# Mutating a nanobody against a transcription initiation factor IIB family protein

The target, a transcription initiation factor IIB family protein: MYSARDQVENEEWLAELDRASSRLDVSRQVVSRAGDLFLTHLPDEERSKRAVLAASLYVATLTESERRSQGDVAEAMEVSRLTIQQRWKEILDSTGLEPPSW

The starting nanobody: QVQLVESGGGVVQPGRSLRLSCAASGSISDINAMGWYRQAPGKQRELVASIYITTGYANYADSVKGRFTISRDNSKNTMYLQMNSLKPEDTAVYYCYALTIPGRRPRRGDIEYYWGQGTQVTVSS

Predicted complex (target, then binder):
């Protein structure tokens, strides 16, 4: 759960999400889901927010059936693939969905 | 620099509608998000709705979901807030805002907010 204050305090990150999502050519449904996941999993430290946002975006592509690779998401978010790999399963688990078969 | 001019406020009866407009000028290509805040007398400003420019993704305060709709025209110079089913609690000065973020990575010193002068919305019998 996240508050209106969380949204206000993270508007710049939601704008970054908007731009990165456009580079991935994903739907508004993916963007909305990624934003919700990010605001629900806000880290304590500002320096971790880009990593959590990137992982949230990746998970959103899975949950909304608009899958993009970890590499493509990492490129769009200017993080390493490892950054996403280290965090995405925890975020997916919060949704109650099973990880996809590899 | 971005300049924002609101219009469309007024006095209406409960249950009626209003449409607010916010015309943007200046360095409008730098705008990443636009939206509306409102402030009732004696209260802090509160977010009403935001729209993120690239995908059109929108957020709404819980108190207005299902009643208000934020949108932009194709020119990207004017943003609208359609306010339906207005209630006395919606009475406030409504401020348009715009957010600019240079580059790809947010940094506190690079983020700028621009505000309009405000438009009064009064919902009363």
């Amino acid at each position: 759960m996240y508050s209106a204050r969380d949204q206000v305090e993270n508007e710049e990150w939601l704008a970054e999400l908007d731009r990165a999502s456009s580079r991935l050519d994903v739907s508004r449904q993916v963007v909305s889901r990624a934003g919700d996941l990010f605001l629900t999993h806000l880290p304590d430290e500002e320096r971790s927010k880009r990593a959590v946002l990137a992982a949230s975006l990746y998970v959103a592509t899975l949950t909304e059936s608009e899958r993009r690779s970890q590499g493509d998401v990492a490129e769009a978010m200017e993080v390493s693939r490892l950054t996403i790999q280290q965090r995405w399963k925890e975020i997916l688990d919060s949704t109650g969905l099973e990880p996809p078969s590899w | 620099q971005v300049q924002l001019v609101e219009s469309g406020g007024g006095v209406v009866q409960p249950g009626r509608s209003l449409r607010l407009s916010c015309a943007a000028s200046g360095s409008i290509s730098d705008i990443n998000a636009m939206g509306w805040y409102r402030q009732a007398p004696g209260k802090q400003r509160e977010l009403v709705a935001s729209i993120y420019i690239t995908t059109g993704y929108a957020n709404y305060a819980d108190s207005v979901k299902g009643r208000f709709t934020i949108s932009r025209d194709n020119s990207k110079n004017t943003m609208y807030l359609q306010m339906n089913s207005l209630k006395p609690e919606d009475t406030a000065v409504y401020y348009c805002y715009a957010l600019t973020i240079p580059g790809r990575r947010p940094r506190r010193g690079d983020i700028e907010y621009y505000w309009g002068q405000g438009t009064q919305v009064t919902v009363s019998s």

The site is largely helical and acidic. One target helix presents Glu11, Glu12, Glu16 and Asp18 alongside the nonpolar Val8, Trp13, Leu14 and Ala15. The nanobody's CDR2 loop sits around target Asp18, while its CDR3 loop covers Glu11 and Glu12 and reaches Arg50 and Glu78.

Residues are numbered sequentially along each chain, without an antibody numbering scheme, and all mutations are in the nanobody. Every structure and binding effect here is computed, not measured.

## Y52F and L99R

Binder Tyr52 rests on target Leu14, Ala15 and Asp18, and binder Leu99 on target Glu11. Compared with the starting design, this mutant is predicted to reduce affinity greatly. It has no reliable pose to explain the loss, and either mutation could be responsible. The starting design remains the running best.

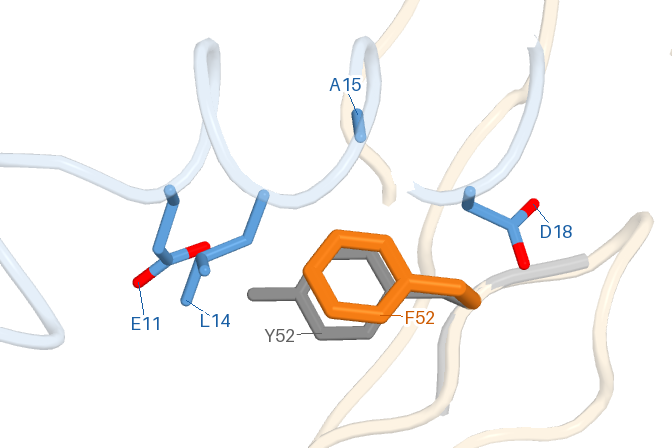
Y52F overlaid on the earlier pose near target Glu11, Leu14, Ala15 and Asp18, with the old side chain gray, the new one orange and target residues blue. These views use one predicted model apiece and draw its polar contacts as dashes; some don't hold up in repeat predictions, and the text doesn't count them.

## T55L and G56I

Binder Thr55 hydrogen-bonds to target Asp18 and, through backbone, to Asp18 and Arg28, which neighboring Gly56 only grazes. The computed verdict is strongly unfavorable, and the mutant cannot be placed with confidence. Leucine lacks threonine's hydroxyl, and isoleucine may crowd a turn suited to glycine.

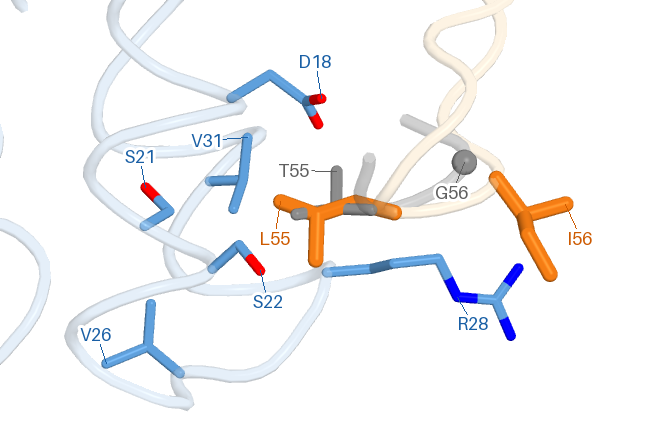
T55L and G56I with target Asp18, Ser21, Ser22, Arg28 and Val31.

## I53A and L99P

Binder Ile53 makes only glancing contact with target Asp18, while binder Leu99 lies against Glu11. The pair produces much weaker predicted binding and no dependable pose. Proline might distort the base of CDR3, or alanine might deprive CDR2 of internal support.

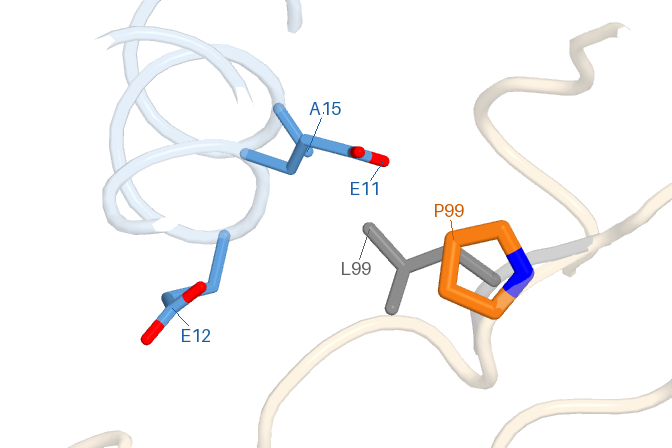
L99P overlaid on the earlier pose near target Glu11, Glu12 and Ala15.

## Y52F and R105S

Binder Tyr52 again loses its hydroxyl over the target helix, and serine replaces binder Arg105, which presses against the like-charged target Arg50. This mutant is predicted to reduce affinity, and its placement is uncertain. Any relief of charge repulsion appears too small to offset what the pair gives up.

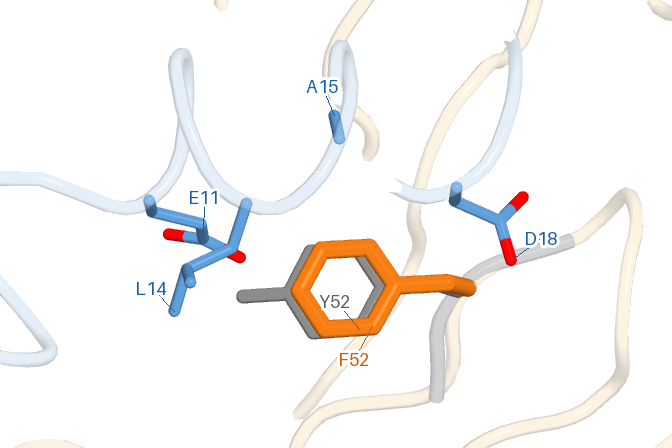
Y52F with target Glu11, Leu14, Ala15 and Asp18.

## Y113E

Tyr113, in CDR3, lightly brushes target Val8 and Glu11. For glutamate here, the modelled verdict is strongly unfavorable. No trustworthy pose emerges, but repulsion is a reasonable inference, since this lone mutation puts a negative charge near target Glu11.

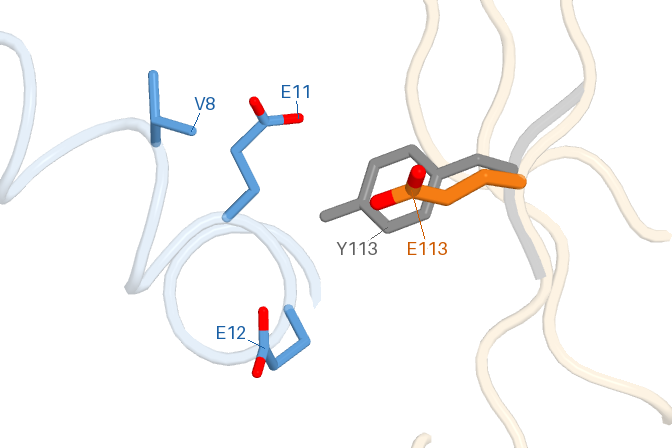
Y113E overlaid on the earlier pose near target Val8, Glu11 and Glu12.

## Y52F and T54R

The change at binder Tyr52 now accompanies one at Thr54, which hydrogen-bonds to target Asp18 and touches Ser22. Together they produce much weaker predicted binding, with no settled pose. Arginine could in principle pair with target Asp18, but may be repelled by nearby Arg19. Y52F has not appeared alone, so its own cost is unknown.

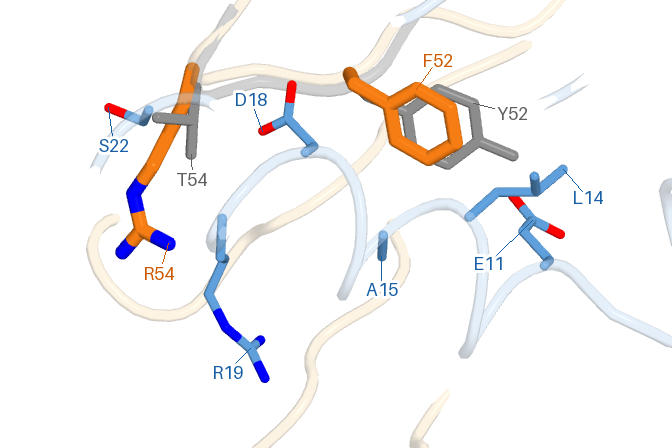
Y52F and T54R with target Leu14, Ala15, Asp18, Arg19 and Ser22.

## Y113K

Lysine replaces binder Tyr113 at the fringe of target Val8 and Glu11. Compared with the running best, the mutant is predicted to enhance affinity, and Y113K is carried forward.

Lys113 forms a salt bridge with target Glu11, while binder Tyr97 loses its hydrogen bond and packing there. Set this beside Y113E: opposite charges at one position give opposite outcomes, which suggests that complementing Glu11 is what matters.

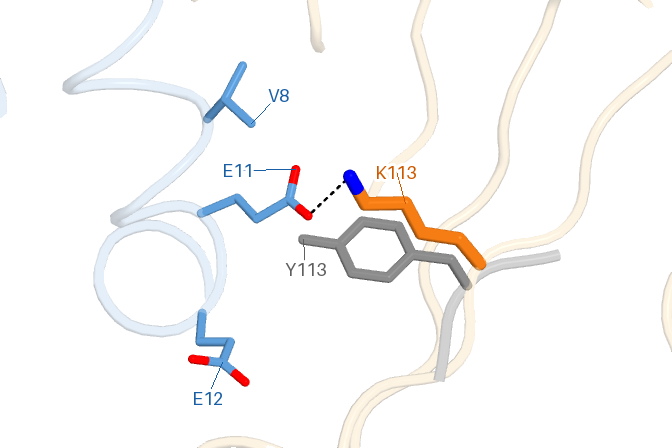
Y113K with target Val8, Glu11 and Glu12.

## T54L and R105W

Binder Thr54 hydrogen-bonds to target Asp18, and binder Arg105 still lies against target Arg50. The computed verdict on replacing both is strongly favorable, and both mutations join the running best.

Leu54 gives up the side-chain hydrogen bond but keeps the backbone one, and nestles against target Asp18, Arg19 and Ser22. Trp105 settles on target Glu12 and Trp13. Elsewhere, binder Thr55 gains contact with target Ser21, while binder Tyr37 and Pro106 lose some packing. Better nonpolar contact and less repulsion from Arg50 are plausible reasons, though neither mutation can be credited separately.

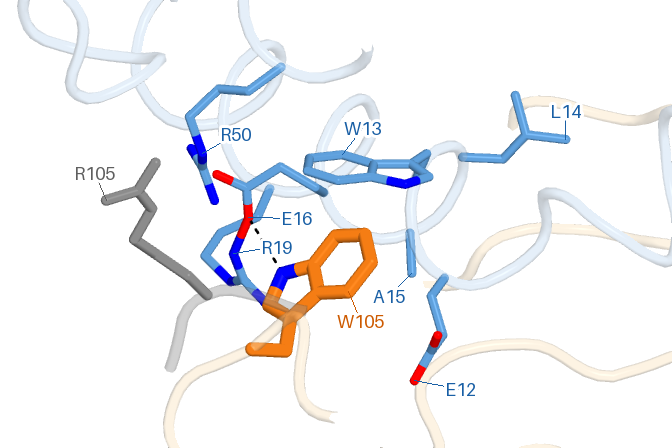
R105W with target Glu12, Trp13, Glu16, Arg19 and Arg50.

## G56N and I111R

Binder Gly56 skims target Asp18 and Arg28, and binder Ile111 leans on Glu12. The pair produces much weaker modelled binding and no reliable pose. Both mutants that replace Gly56 fare badly, hinting that the loop needs glycine, but each carries another mutation. A positive charge near an acidic residue evidently guarantees nothing.

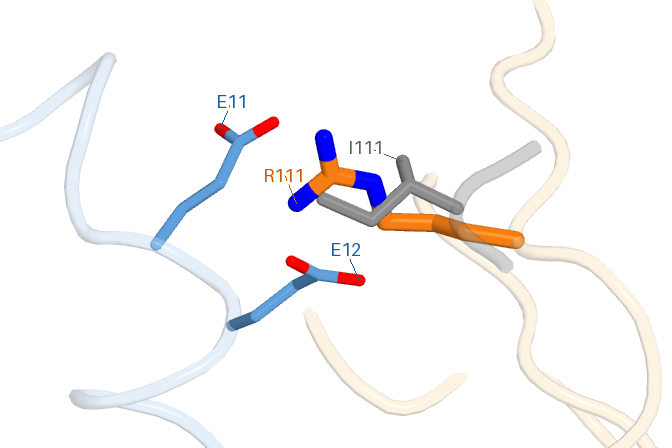
I111R overlaid on the earlier pose near target Glu11 and Glu12.

## K113A

Binder Lys113 holds the salt bridge to target Glu11. Trimming it to alanine is predicted to reduce affinity sharply. Although the pose is uncertain, alanine cannot form that bridge, so this single mutation supports the case for a positive charge here.

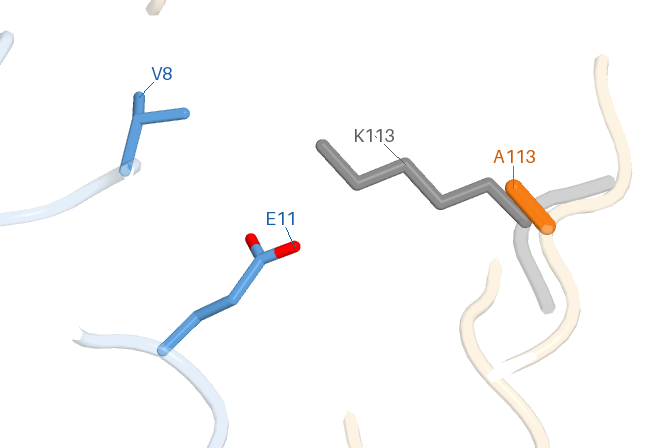
K113A overlaid on the earlier pose near target Val8 and Glu11.

## N59S and W105H

Binder Asn59 touches target Gln7, and binder Trp105 covers Glu12 and Trp13. The predicted verdict is unfavorable. Ser59 gains a hydrogen bond to Gln7, but His105 only grazes target Arg50, and binder Tyr57 loses contact with target Leu14. Losing tryptophan's broad ring may outweigh the new bond.

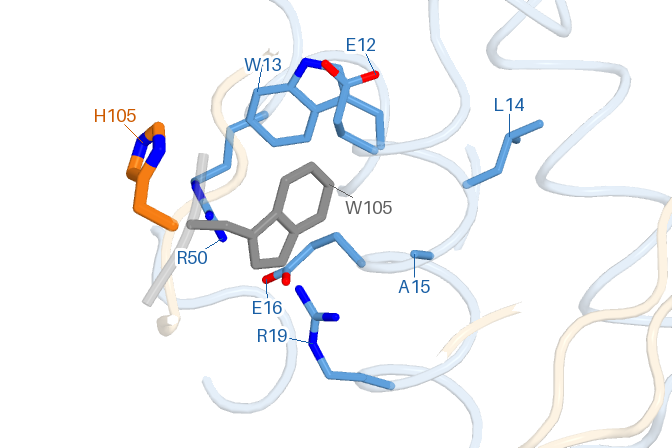
W105H with target Glu12, Trp13, Glu16, Arg19 and Arg50.

## Y52R and P106R

Binder Tyr52 lies across target Leu14, Ala15 and Asp18, whereas binder Pro106 now has no persistent partner. Two arginines here produce much weaker predicted binding, without a dependable pose. The Leu14 and Ala15 patch probably suits a ring better than a charge, and losing proline may loosen CDR3.

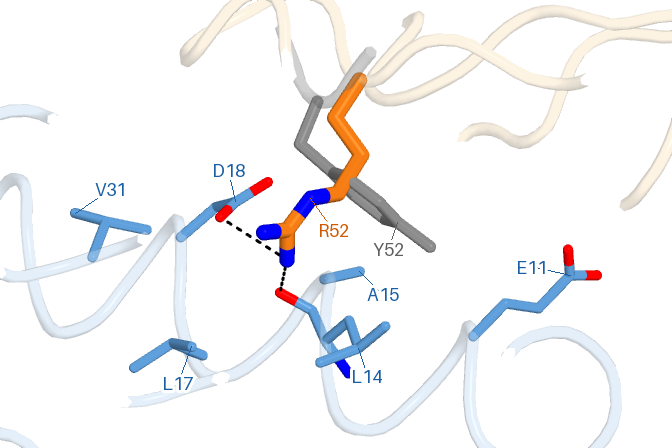
Y52R with target Glu11, Leu14, Ala15 and Asp18.

## I53H and T55R

Binder Ile53 scarcely reaches target Asp18, but Thr55 hydrogen-bonds to it and fits against target Ser21, Ser22 and Val31. This mutant is expected to reduce affinity greatly, and its contacts cannot be read with confidence. As with T55L, a larger side chain may not fit where threonine does.

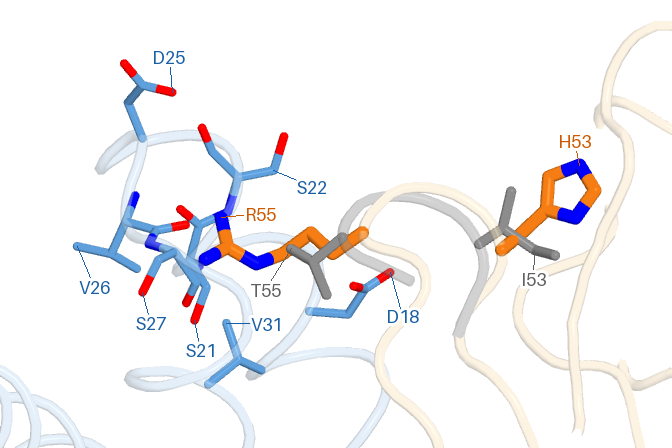
T55R and I53H overlaid on the earlier pose near target Asp18, Ser21, Ser22 and Val31.

## D110N and I111S

Binder Asp110 has no lasting target contact, and its neighbor Ile111 rests on target Glu12. The computed verdict is favorable, and both mutations enter the running best.

Ser111 stays against Glu12 and adds a hydrogen bond, which isoleucine's side chain cannot make. Asn110 still has no steady partner, but removing a negative charge near an acidic surface could help from a distance. Either change, or both, may account for the gain.

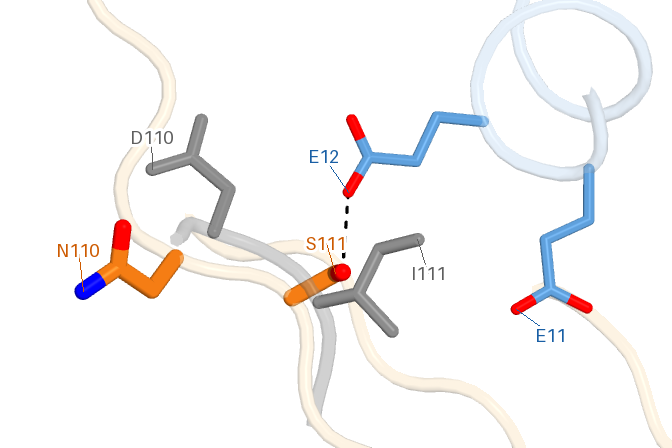
I111S and D110N with target Glu11 and Glu12.

## I53V and N59D

Binder Ile53 sits at the margin of target Asp18, and binder Asn59 lies against Gln7. These modest substitutions produce much weaker predicted binding and leave the pose unresolved. Aspartate may be repelled by the acidic target, although every mutant altering Ile53 has also fared badly.

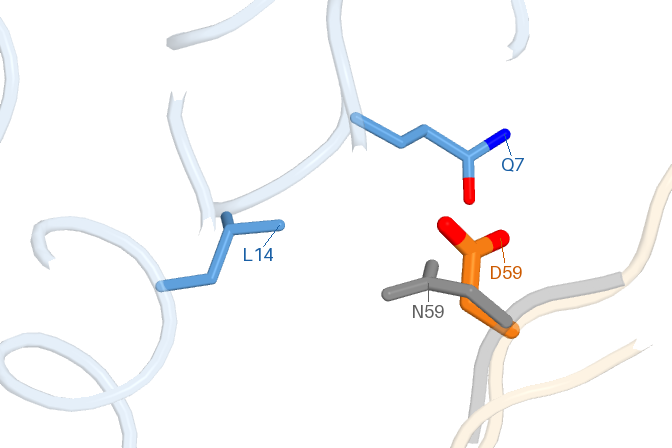
N59D overlaid on the earlier pose near target Gln7 and Leu14.

## L54M and Y57R

Binder Leu54 contacts target Asp18, Arg19 and Ser22, while binder Tyr57 covers Leu14, Val31 and Ser32. Compared with the running best, this mutant is predicted to reduce affinity greatly.

The pose shifts. Met54 loses target Arg19, Arg57 only brushes Val31 and Ser32, and binder Leu47 and Thr55 shed contacts, though Ile101 gains some. Loss of aromatic packing is a likely contributor.

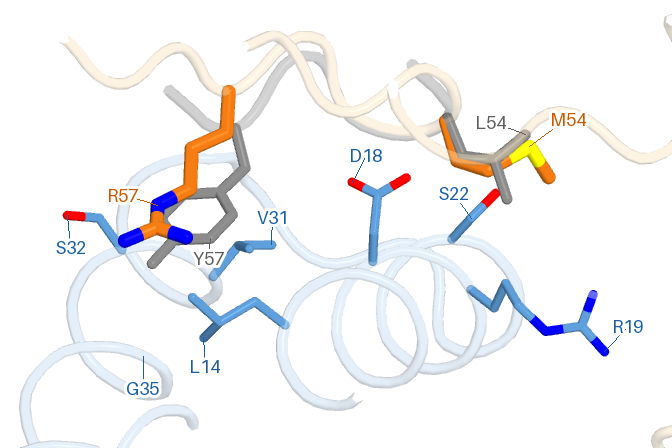
Y57R and L54M with target Leu14, Asp18, Arg19, Ser22, Val31 and Ser32.

## Y97N and R104F

Binder Tyr97 now just skims target Glu11, while binder Arg104 forms a salt bridge with Glu78. The modelled verdict is unfavorable. Neither new residue keeps a steady target contact. Binder Tyr37 and Trp105 gain packing on target Val8 and Glu78, respectively, but perhaps too little to replace the bridge.

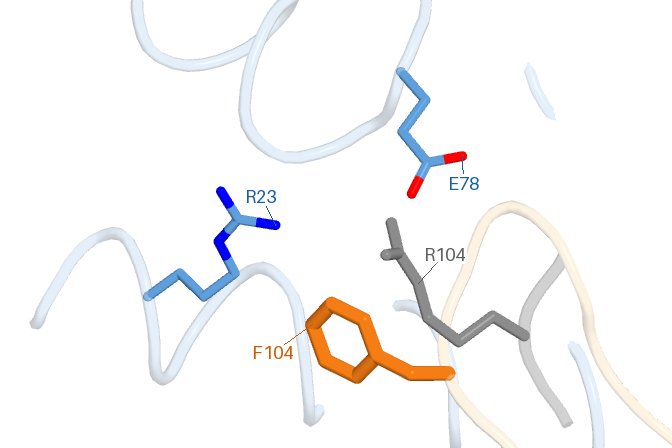
R104F with target Arg23 and Glu78.

## The design with T54L, R105W, D110N, I111S and Y113K

The overall best design: QVQLVESGGGVVQPGRSLRLSCAASGSISDINAMGWYRQAPGKQRELVASIYILTGYANYADSVKGRFTISRDNSKNTMYLQMNSLKPEDTAVYYCYALTIPGRWPRRGNSEKYWGQGTQVTVSS

It is predicted to bind far better than the start, with a confidently modelled interface. In this model binder Arg108 forms a salt bridge with target Glu16, despite lying near target Arg19. Binder Trp105 rests on target Arg50 rather than Glu12 and Trp13, so its exact seat deserves caution.

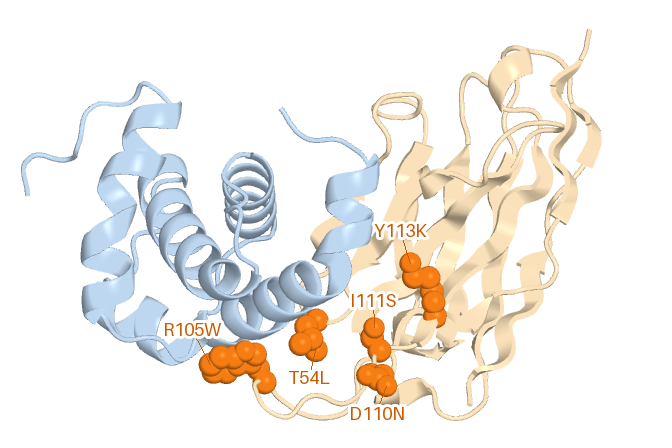
The whole final complex, with the target pale blue, the binder pale orange and side chains that differ from the start as orange spheres.

## What this target wants from a binder

The predictions favor well-placed partners for the target's acidic residues. The clearest case, tested by single mutations, is binder Lys113 opposite target Glu11. Paired mutations give less direct support to binder Thr55 at Asp18, Ser111 at Glu12 and Arg104 at Glu78.

Around these polar contacts, the predictions favor nonpolar and aromatic packing: binder Tyr52 on target Leu14 and Ala15, binder Tyr57 on Leu14 and Val31, and binder Leu54 together with Trp105.

They disfavor glutamate or alanine at binder position 113. More tentatively, they argue against aspartate at 59, bulky residues at 55, and replacing Ile53, Gly56 or Leu99. Positive charge also needs a suitable site: acidic as this target is, every mutant that puts arginine into CDR2 is predicted to bind far more weakly.